The site on this Rhizobium decarboxylase is made mostly of loops, where prolines, aromatic rings and methionines lie among charged and hydroxyl-bearing side chains. A binder must cover the greasy patches without leaving polar groups buried and unpaired. All structures and binding outcomes here were computed, and none was measured.

Target sequence: MPMVSIYLLKGKSAEYIKALADGIHSALVAEYDVPPDDRFQRIHQHEPGEMIYDRSYLAGPRTKDFVLVAITAGRPRSTDMRRAFFQRAALELQSAPGIDPANLMIVINTTAPEEWSFGNGLMQMASWPTTGAAQ

The starting design, an 81-residue minibinder with three helices: HETPMERRIREIYELIERVKAAYEAYEADKGNDEKIERFPDLAKEALEEAEEALASGKGDPSERATLEYLVEFLEILYYHL

Co-folded model of the target and the binder:
Amino acid sequence: MPMVSIYLLKGKSAEYIKALADGIHSALVAEYDVPPDDRFQRIHQHEPGEMIYDRSYLAGPRTKDFVLVAITAGRPRSTDMRRAFFQRAALELQSAPGIDPANLMIVINTTAPEEWSFGNGLMQMASWPTTGAAQ
Amino acid sequence: HETPMERRIREIYELIERVKAAYEAYEADKGNDEKIERFPDLAKEALEEAEEALASGKGDPSERATLEYLVEFLEILYYHL
Repeated sequence: MPMVSIYLLKGKSAEYIKALADGIHSALVAEYDVPPDDRFQRIHQHEPGEMIYDRSYLAGPRTKDFVLVAITAGRPRSTDMRRAFFQRAALELQSAPGIDPANLMIVINTTAPEEWSFGNGLMQMASWPTTGAAQ
Repeated sequence: HETPMERRIREIYELIERVKAAYEAYEADKGNDEKIERFPDLAKEALEEAEEALASGKGDPSERATLEYLVEFLEILYYHL
């Protein structure tokens, strides 16, 4: 993983959405130490009144192409990796589906490994192995 | 006295403690990239040592079960988070 949530306005083609999702995953693989097969994505398409954003806050102009990418990671990465990921994601999405970088907003939330259940009600990372004799 | 395999396993646990310490240092100071920069290298080293020890075919059944557990934990930690 990480878990990726992508928020955009309704009206884009299936091909556009596929390129958007593929571009974010490619950037994570290239710059954020994510294995290619680790892919978890949610796509949320909103009516115009359901997604409100400033047109020029610290970047812009933001248009109807605005997209928010929220990433939940299971461990920290370095500032350099994070910077490289942001830059790569902007380049990937500018290439396909053709999103102006001013429309791409990304937030990363980092969780502790033990805060995940990947299924079956299990905490796979429940505790770190401790120093001691083999039990 | 400690057997060679007991020593290998102890050394792997010591590496894991250093990985945990790097993670905890990051949590205490969320701008401390030096500790996070070492996290992947330490985790990879611990994983490689556990994999090599398991691949040797040495160790009693309890030690081999311990190595399998450590490999699984470290694979998730290094590759899948």

Each trial was compared with the working design, the best obtained up to that point. Substitutions always refer to the binder.

## Trial 1: positions 20, 37 and 76

Lys20→Phe, Glu37→Gln and Ile76→Val touched all three helices. Lys20 had rested on the target's Trp128 and Ile76 on its Met125, while Glu37 hydrogen-bonded to its Ser78, near the like-charged Asp80. The predicted effect was negative, and the starting design was kept. No reliable pose emerged, so any benefit from removing the charge repulsion could not be separated from the other changes.

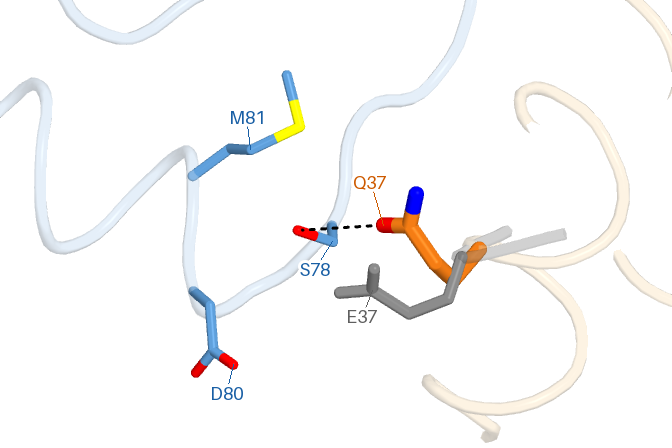
Glu37→Gln near the target's Ser78, Asp80 and Met81, with the old side chain gray, the new one orange and target residues blue. Here and below, any dashes link polar atoms that lie close in one sampled model; the discussion ignores those that don't recur across predictions.

## Trial 2: positions 73 and 76

Phe73→Met and Ile76→Trp altered neighbors on helix 3. Both had touched the target's Met125, and Phe73 also met its Trp128 and Pro129. The variant scored far below the working design in silico and had no dependable placement. Losing a flat ring, crowding the adjacent position, or both may have spoiled the fit.

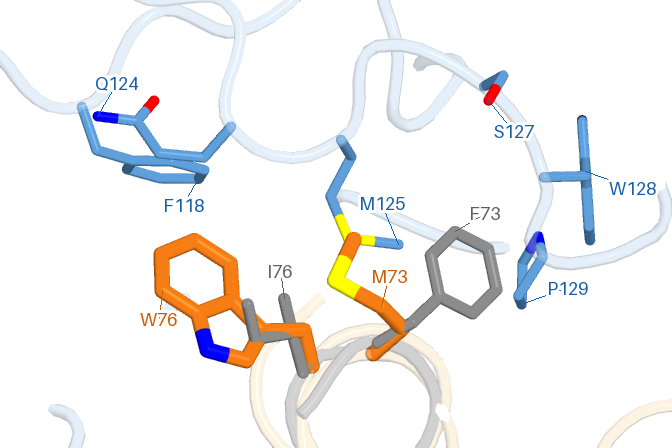
Phe73→Met and Ile76→Trp beside the target's Met125, Trp128 and Pro129.

## Trial 3: positions 70, 73 and 81

Leu70→Asp, Phe73→Trp and Leu81→Asn came together. Leu70 and Phe73 had shared the target's Pro129, and the C-terminal Leu81 lay against its Gly74, Arg75, Pro113 and Phe118. Predicted affinity decreased sharply. The complex could not be modelled confidently, but putting polar groups in place of two packed leucines was a plausible cause.

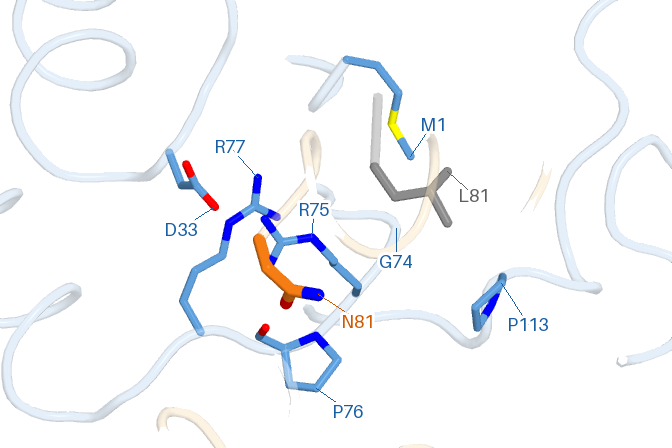
Leu81→Asn, laid onto the earlier design's pose, near the target's Gly74, Arg75 and Pro113.

## Trial 4: positions 17, 23 and 76

This trial combined Glu17→Asn, Tyr23→Trp and Ile76→Val. Glu17 had only grazed the target, Tyr23 spanned its Pro76, Ala112, Pro113 and Trp128, and Ile76 met its Met125. The variant underperformed in silico. Asn17 hydrogen-bonded to the target's Thr131, but Trp23 lost Pro113 and Trp128. Val76 still reached Met125, though the binder's Leu77 no longer did. The lost nonpolar packing probably outweighed the new bond.

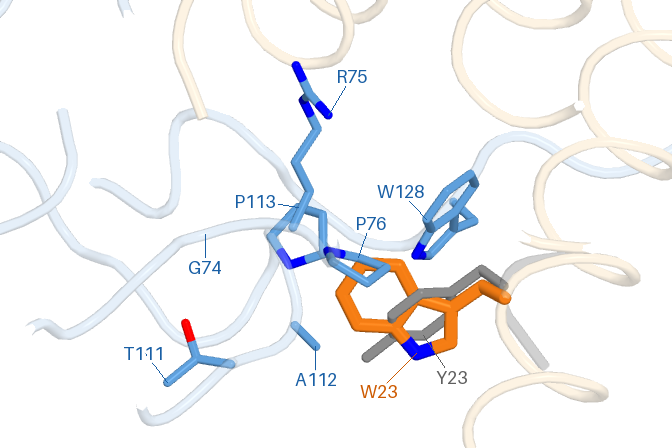
Tyr23→Trp among the target's Pro76, Ala112, Pro113 and Trp128.

## Trial 5: positions 13, 69 and 79

Tyr13→Thr, Tyr69→Trp and Tyr79→Phe replaced three tyrosines. Tyr13 had covered the target's Pro129 to Thr131, Tyr69 touched its Pro129, and Tyr79 brushed its Pro35 and Asp38. Predicted affinity was essentially unchanged, and the working design stood. Each replacement kept the same partners, suggesting some tolerance here, while gains on helix 1 were accompanied by losses on helix 2 and at the C-terminus.

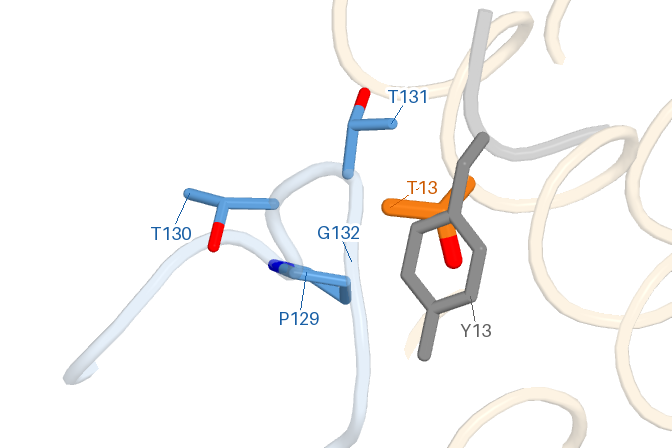
Tyr13→Thr beside the target's Pro129, Thr130 and Thr131.

## Trial 6: positions 17 and 70

Glu17→Pro changed a marginal contact on helix 1, and Leu70→Phe a residue resting on the target's Pro129. The result was expected to be a weaker binder. Phe70 kept its partner, but the pose shifted and the binder's Tyr13 left the target's Pro129 and Thr130. Proline lacks the backbone NH that a helix needs, so distortion of helix 1 may have contributed.

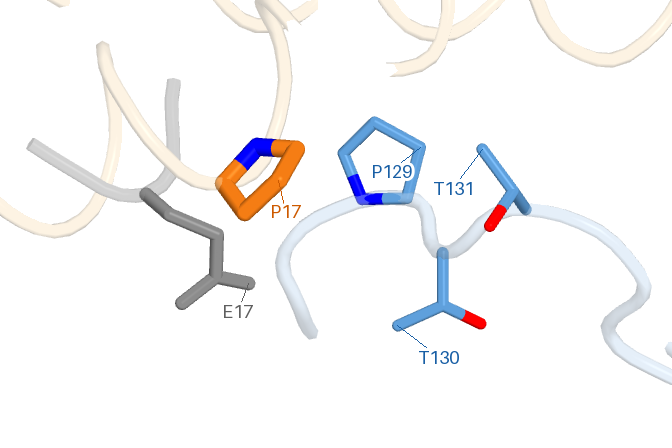
Glu17→Pro near the target's Pro129, Thr130 and Thr131.

## Trial 7: positions 73 and 81

Phe73→Trp was paired with Leu81→Ile. Phe73 had sat against the target's Met125, Trp128 and Pro129, and Leu81 against its Gly74, Arg75, Pro113 and Phe118. The predicted effect was positive, and this became the working design.

Trp73 preserved the packing and added a hydrogen bond to the backbone of the target's Ser127, which phenylalanine's ring cannot make. Ile81 gave up a backbone bond to Gly74 but reached the target's Met1. Either could have helped. Since Trp73 was also present in trial 3, that loss more likely came from Asp70 or Asn81.

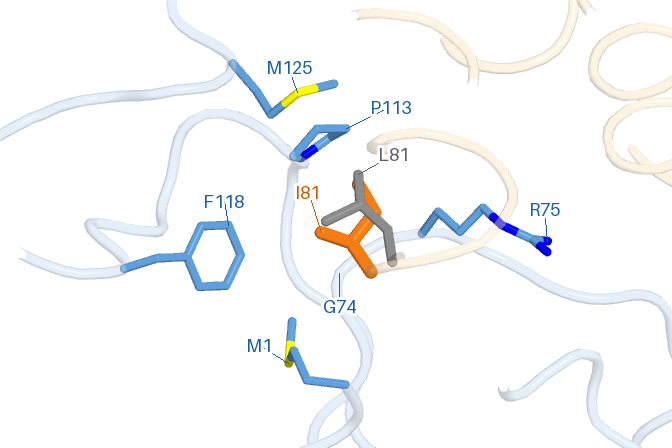
Leu81→Ile among the target's Met1, Gly74, Arg75, Pro113 and Phe118.

## Trial 8: positions 73, 76 and 81

Trp73→Phe and Ile81→Leu restored the original residues at positions that had contacted the target's Ser127 and Met1, while Ile76→Val shortened a side chain on its Met125. The variant scored below the working design in silico. Val76 kept its contact and Leu81 regained the Gly74 bond, but the links to Ser127 and from position 81 to Met1 disappeared, which may explain the drop.

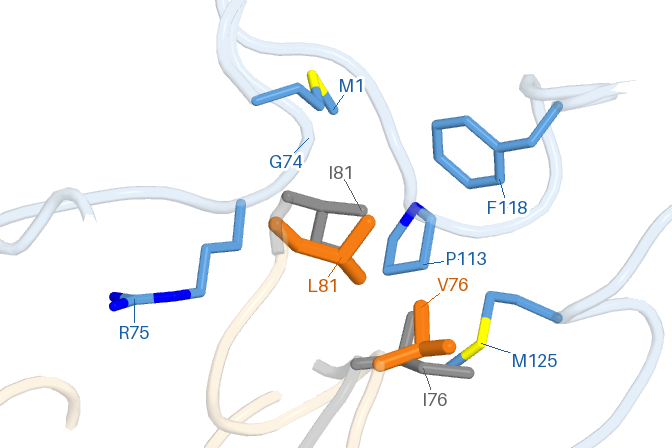
Ile81→Leu and Ile76→Val near the target's Pro113, Phe118 and Met125.

## Trial 9: positions 26, 33 and 81

The substitutions were Tyr26→Leu, Asp33→Pro and Ile81→Leu. Tyr26 had leaned on the target's Pro76, the binder's Asp33 hydrogen-bonded to its Thr79, and Ile81 filled the space by its Met1 and Phe118. Predicted affinity decreased. Leu26 touched the target's Pro76 and Arg77, but Pro33 made no lasting contact and Leu81 lost Met1. Removing helix 2's polar anchor was one likely cost.

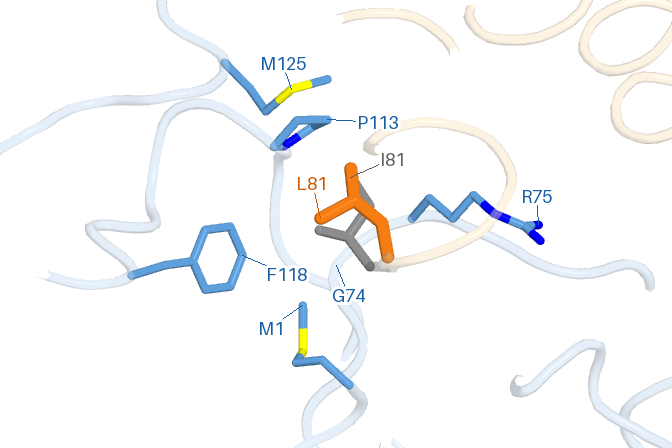
Ile81→Leu beside the target's Met1, Pro113 and Phe118.

## Trial 10: positions 26 and 80

Tyr26→Glu replaced the ring on the target's Pro76, and His80→Arg replaced a hydrogen-bond partner of its Asp38. This variant was expected to bind more weakly. Arg80 formed a salt bridge with Asp38 and Glu26 still touched Pro76, but the binder's Leu77 lost the target's Met125. A carboxylate is a poor cover for proline, and the salt bridge may not have compensated.

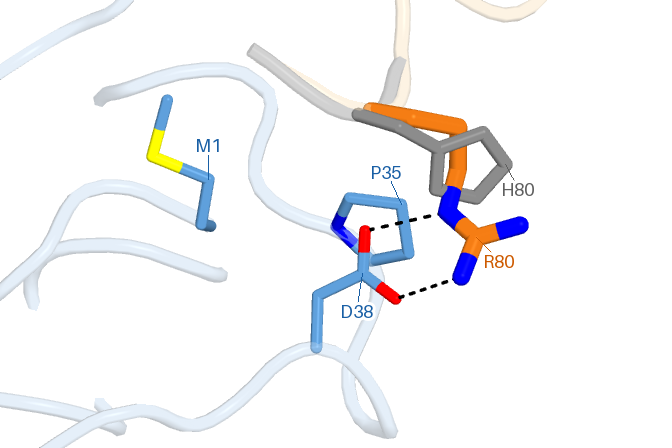
His80→Arg near the target's Met1, Pro35 and Asp38.

## Trial 11: positions 26 and 39

Tyr26→Met and Phe39→Leu exchanged aromatic rings for aliphatic chains, at the target's Pro76 and Arg75 respectively. The pair underperformed in silico. Met26 held its contact, but Leu39 scarcely reached Arg75. Although helix 2 gained contacts elsewhere, the binder's C-terminal backbone lost its bonds to the target's Arg75 and Arg77. Phe39 may have helped hold Arg75 in place, as a ring can against an arginine.

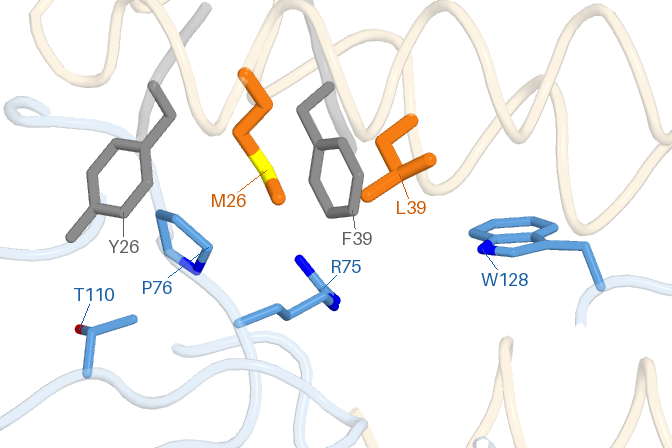
Tyr26→Met and Phe39→Leu beside the target's Arg75 and Pro76.

## Trial 12: positions 26 and 73

Tyr26→Glu accompanied Trp73→Ile. Tyr26 had touched the target's Pro76, and Trp73 its Met125, Ser127, Trp128 and Pro129. The predicted effect was strongly negative, with no trustworthy pose. Glu26 had allowed a pose in trial 10, which pointed to Ile73, a side chain with neither a broad ring nor a hydrogen-bond donor.

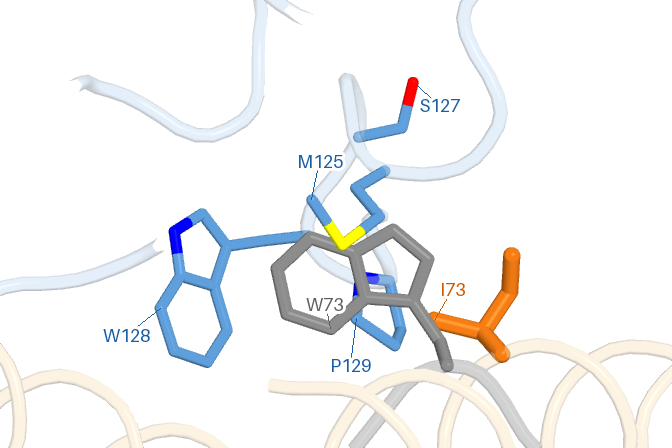
Trp73→Ile near the target's Met125, Ser127, Trp128 and Pro129.

## Trial 13: positions 33, 37 and 77

Asp33→Asn, Glu37→Val and Leu77→Glu were tried together. The binder's Asp33 had bonded to the target's Thr79, Glu37 had no persistent partner by this stage, and Leu77 packed against the target's Met125 and Trp128. Predicted affinity fell steeply, and the binding position became uncertain. Placing a charge on that hydrophobic patch was the likeliest cause, though it was not isolated.

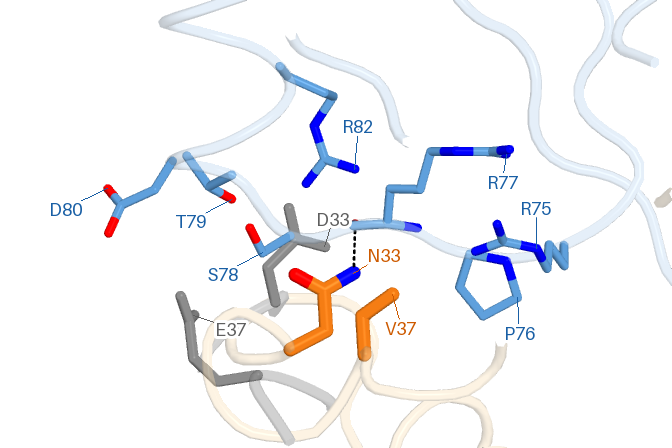
Asp33→Asn and Glu37→Val near the target's Arg77, Ser78, Thr79 and Asp80.

## Trial 14: positions 58 and 73

Lys58→Ala changed a loop residue with no stable target contact, and Trp73→Phe changed the ring bonded to the target's Ser127. The variant scored below the working design in silico. Phe73 kept the packing but lost the hydrogen bond. With Ala58 also making no contact, this was the clearest evidence for tryptophan at 73, although an indirect effect of the loop change remained possible.

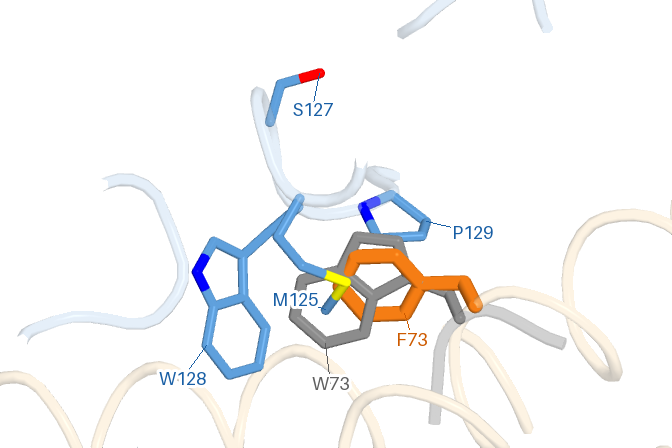
Trp73→Phe against the target's Met125, Ser127, Trp128 and Pro129.

## Trial 15: positions 17 and 81

Glu17→Gly removed a side chain that skimmed the target's Pro129 and Thr130, and Ile81→Val trimmed the one beside its Pro113 and Phe118. The predicted effect was neutral, so the working design stayed. Val81 kept the target's Met1 and bonded to its Gly74 backbone. It lost Pro113, but the binder's Leu77 picked up that contact, perhaps making up the difference.

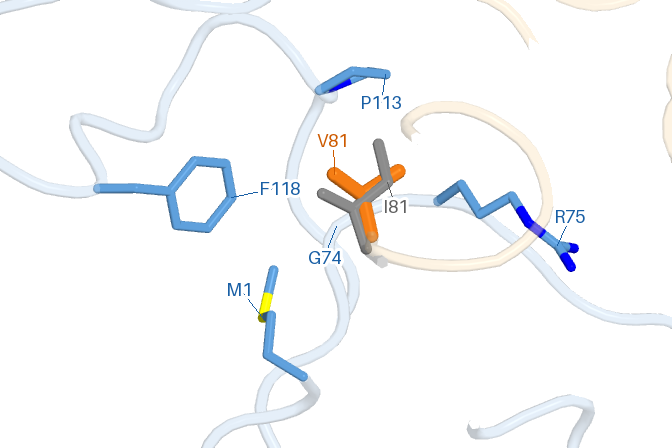
Ile81→Val among the target's Met1, Gly74, Pro113 and Phe118.

## Trial 16: positions 19, 20 and 40

Val19→Thr and Lys20→Arg changed helix 1 residues lying on the target's Trp128, while Pro40→Ala changed a helix 2 residue with no regular contact. The variant outperformed the working design by a wide margin in silico and replaced it.

Thr19 and Arg20 both stayed on Trp128, and Ala40 just brushed the target's Arg75. Nearby contacts were reshuffled: the binder's Leu77 gained the target's Pro113, while its Tyr23 lost Pro76. These contacts did not explain so large a gain. Arginine may stack better on an indole, and alanine may regularize the helix, but no substitution was tested alone.

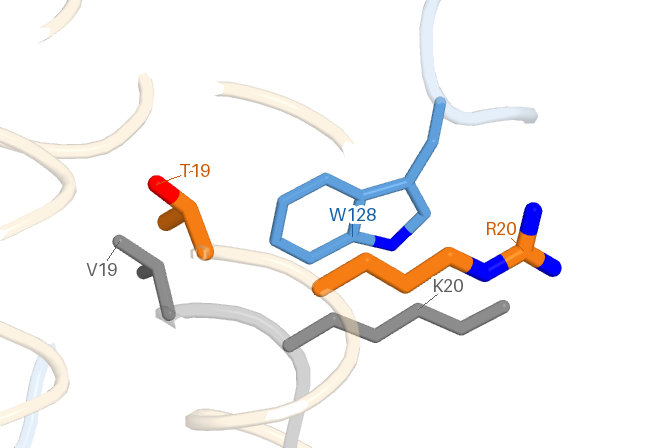
Val19→Thr and Lys20→Arg beside the target's Trp128.

## The resulting design

The best design came from trial 16 and carried Val19→Thr, Lys20→Arg, Pro40→Ala, Phe73→Trp and Leu81→Ile. It had a confidently modelled interface and was expected to be a much stronger binder than the start.

Its sequence: HETPMERRIREIYELIERTRAAYEAYEADKGNDEKIERFADLAKEALEEAEEALASGKGDPSERATLEYLVEWLEILYYHI

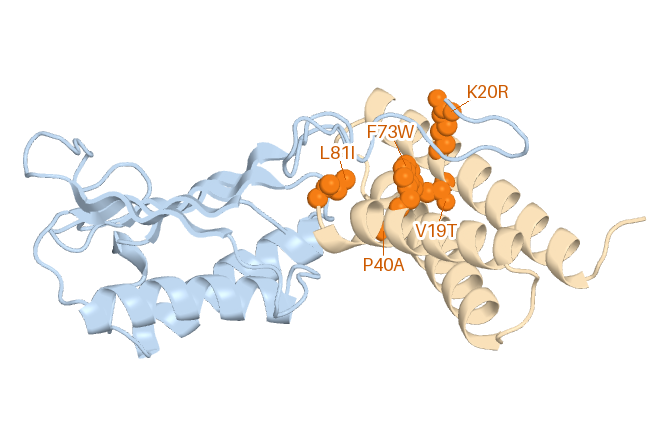
The final complex, with the target pale blue, the binder pale orange and side chains that differ from the start as orange spheres.

## What the target wants

The predictions favored close cover of the target's Met125, Trp128 and Pro129. Binder position 73 did best as tryptophan, which combined a broad ring with a bond to the target's Ser127 backbone, supported by hydrophobic residues at 70, 76 and 77. Tyr23 bridged the target's Pro113 and Trp128, and Thr19 and Arg20 on Trp128 were favored as a set with Ala40. Position 81 suited a branched aliphatic side chain, isoleucine or valine, near the target's Phe118.

On the more polar side, the favored designs kept rings at binder positions 26 and 39, against the target's Pro76 and Arg75, with Asp33 bonded to its Thr79 and His80 to its Asp38. Positions 13 and 69 appeared more tolerant.

The predictions argued against nonaromatic residues at 73, acidic ones at 70 or 77, asparagine at 81, valine or tryptophan at 76, and proline at 17 or 33, although each came with other substitutions. Variants that gained a hydrogen bond or salt bridge while losing nonpolar packing around the target's Met125 and Trp128 were predicted to bind more weakly.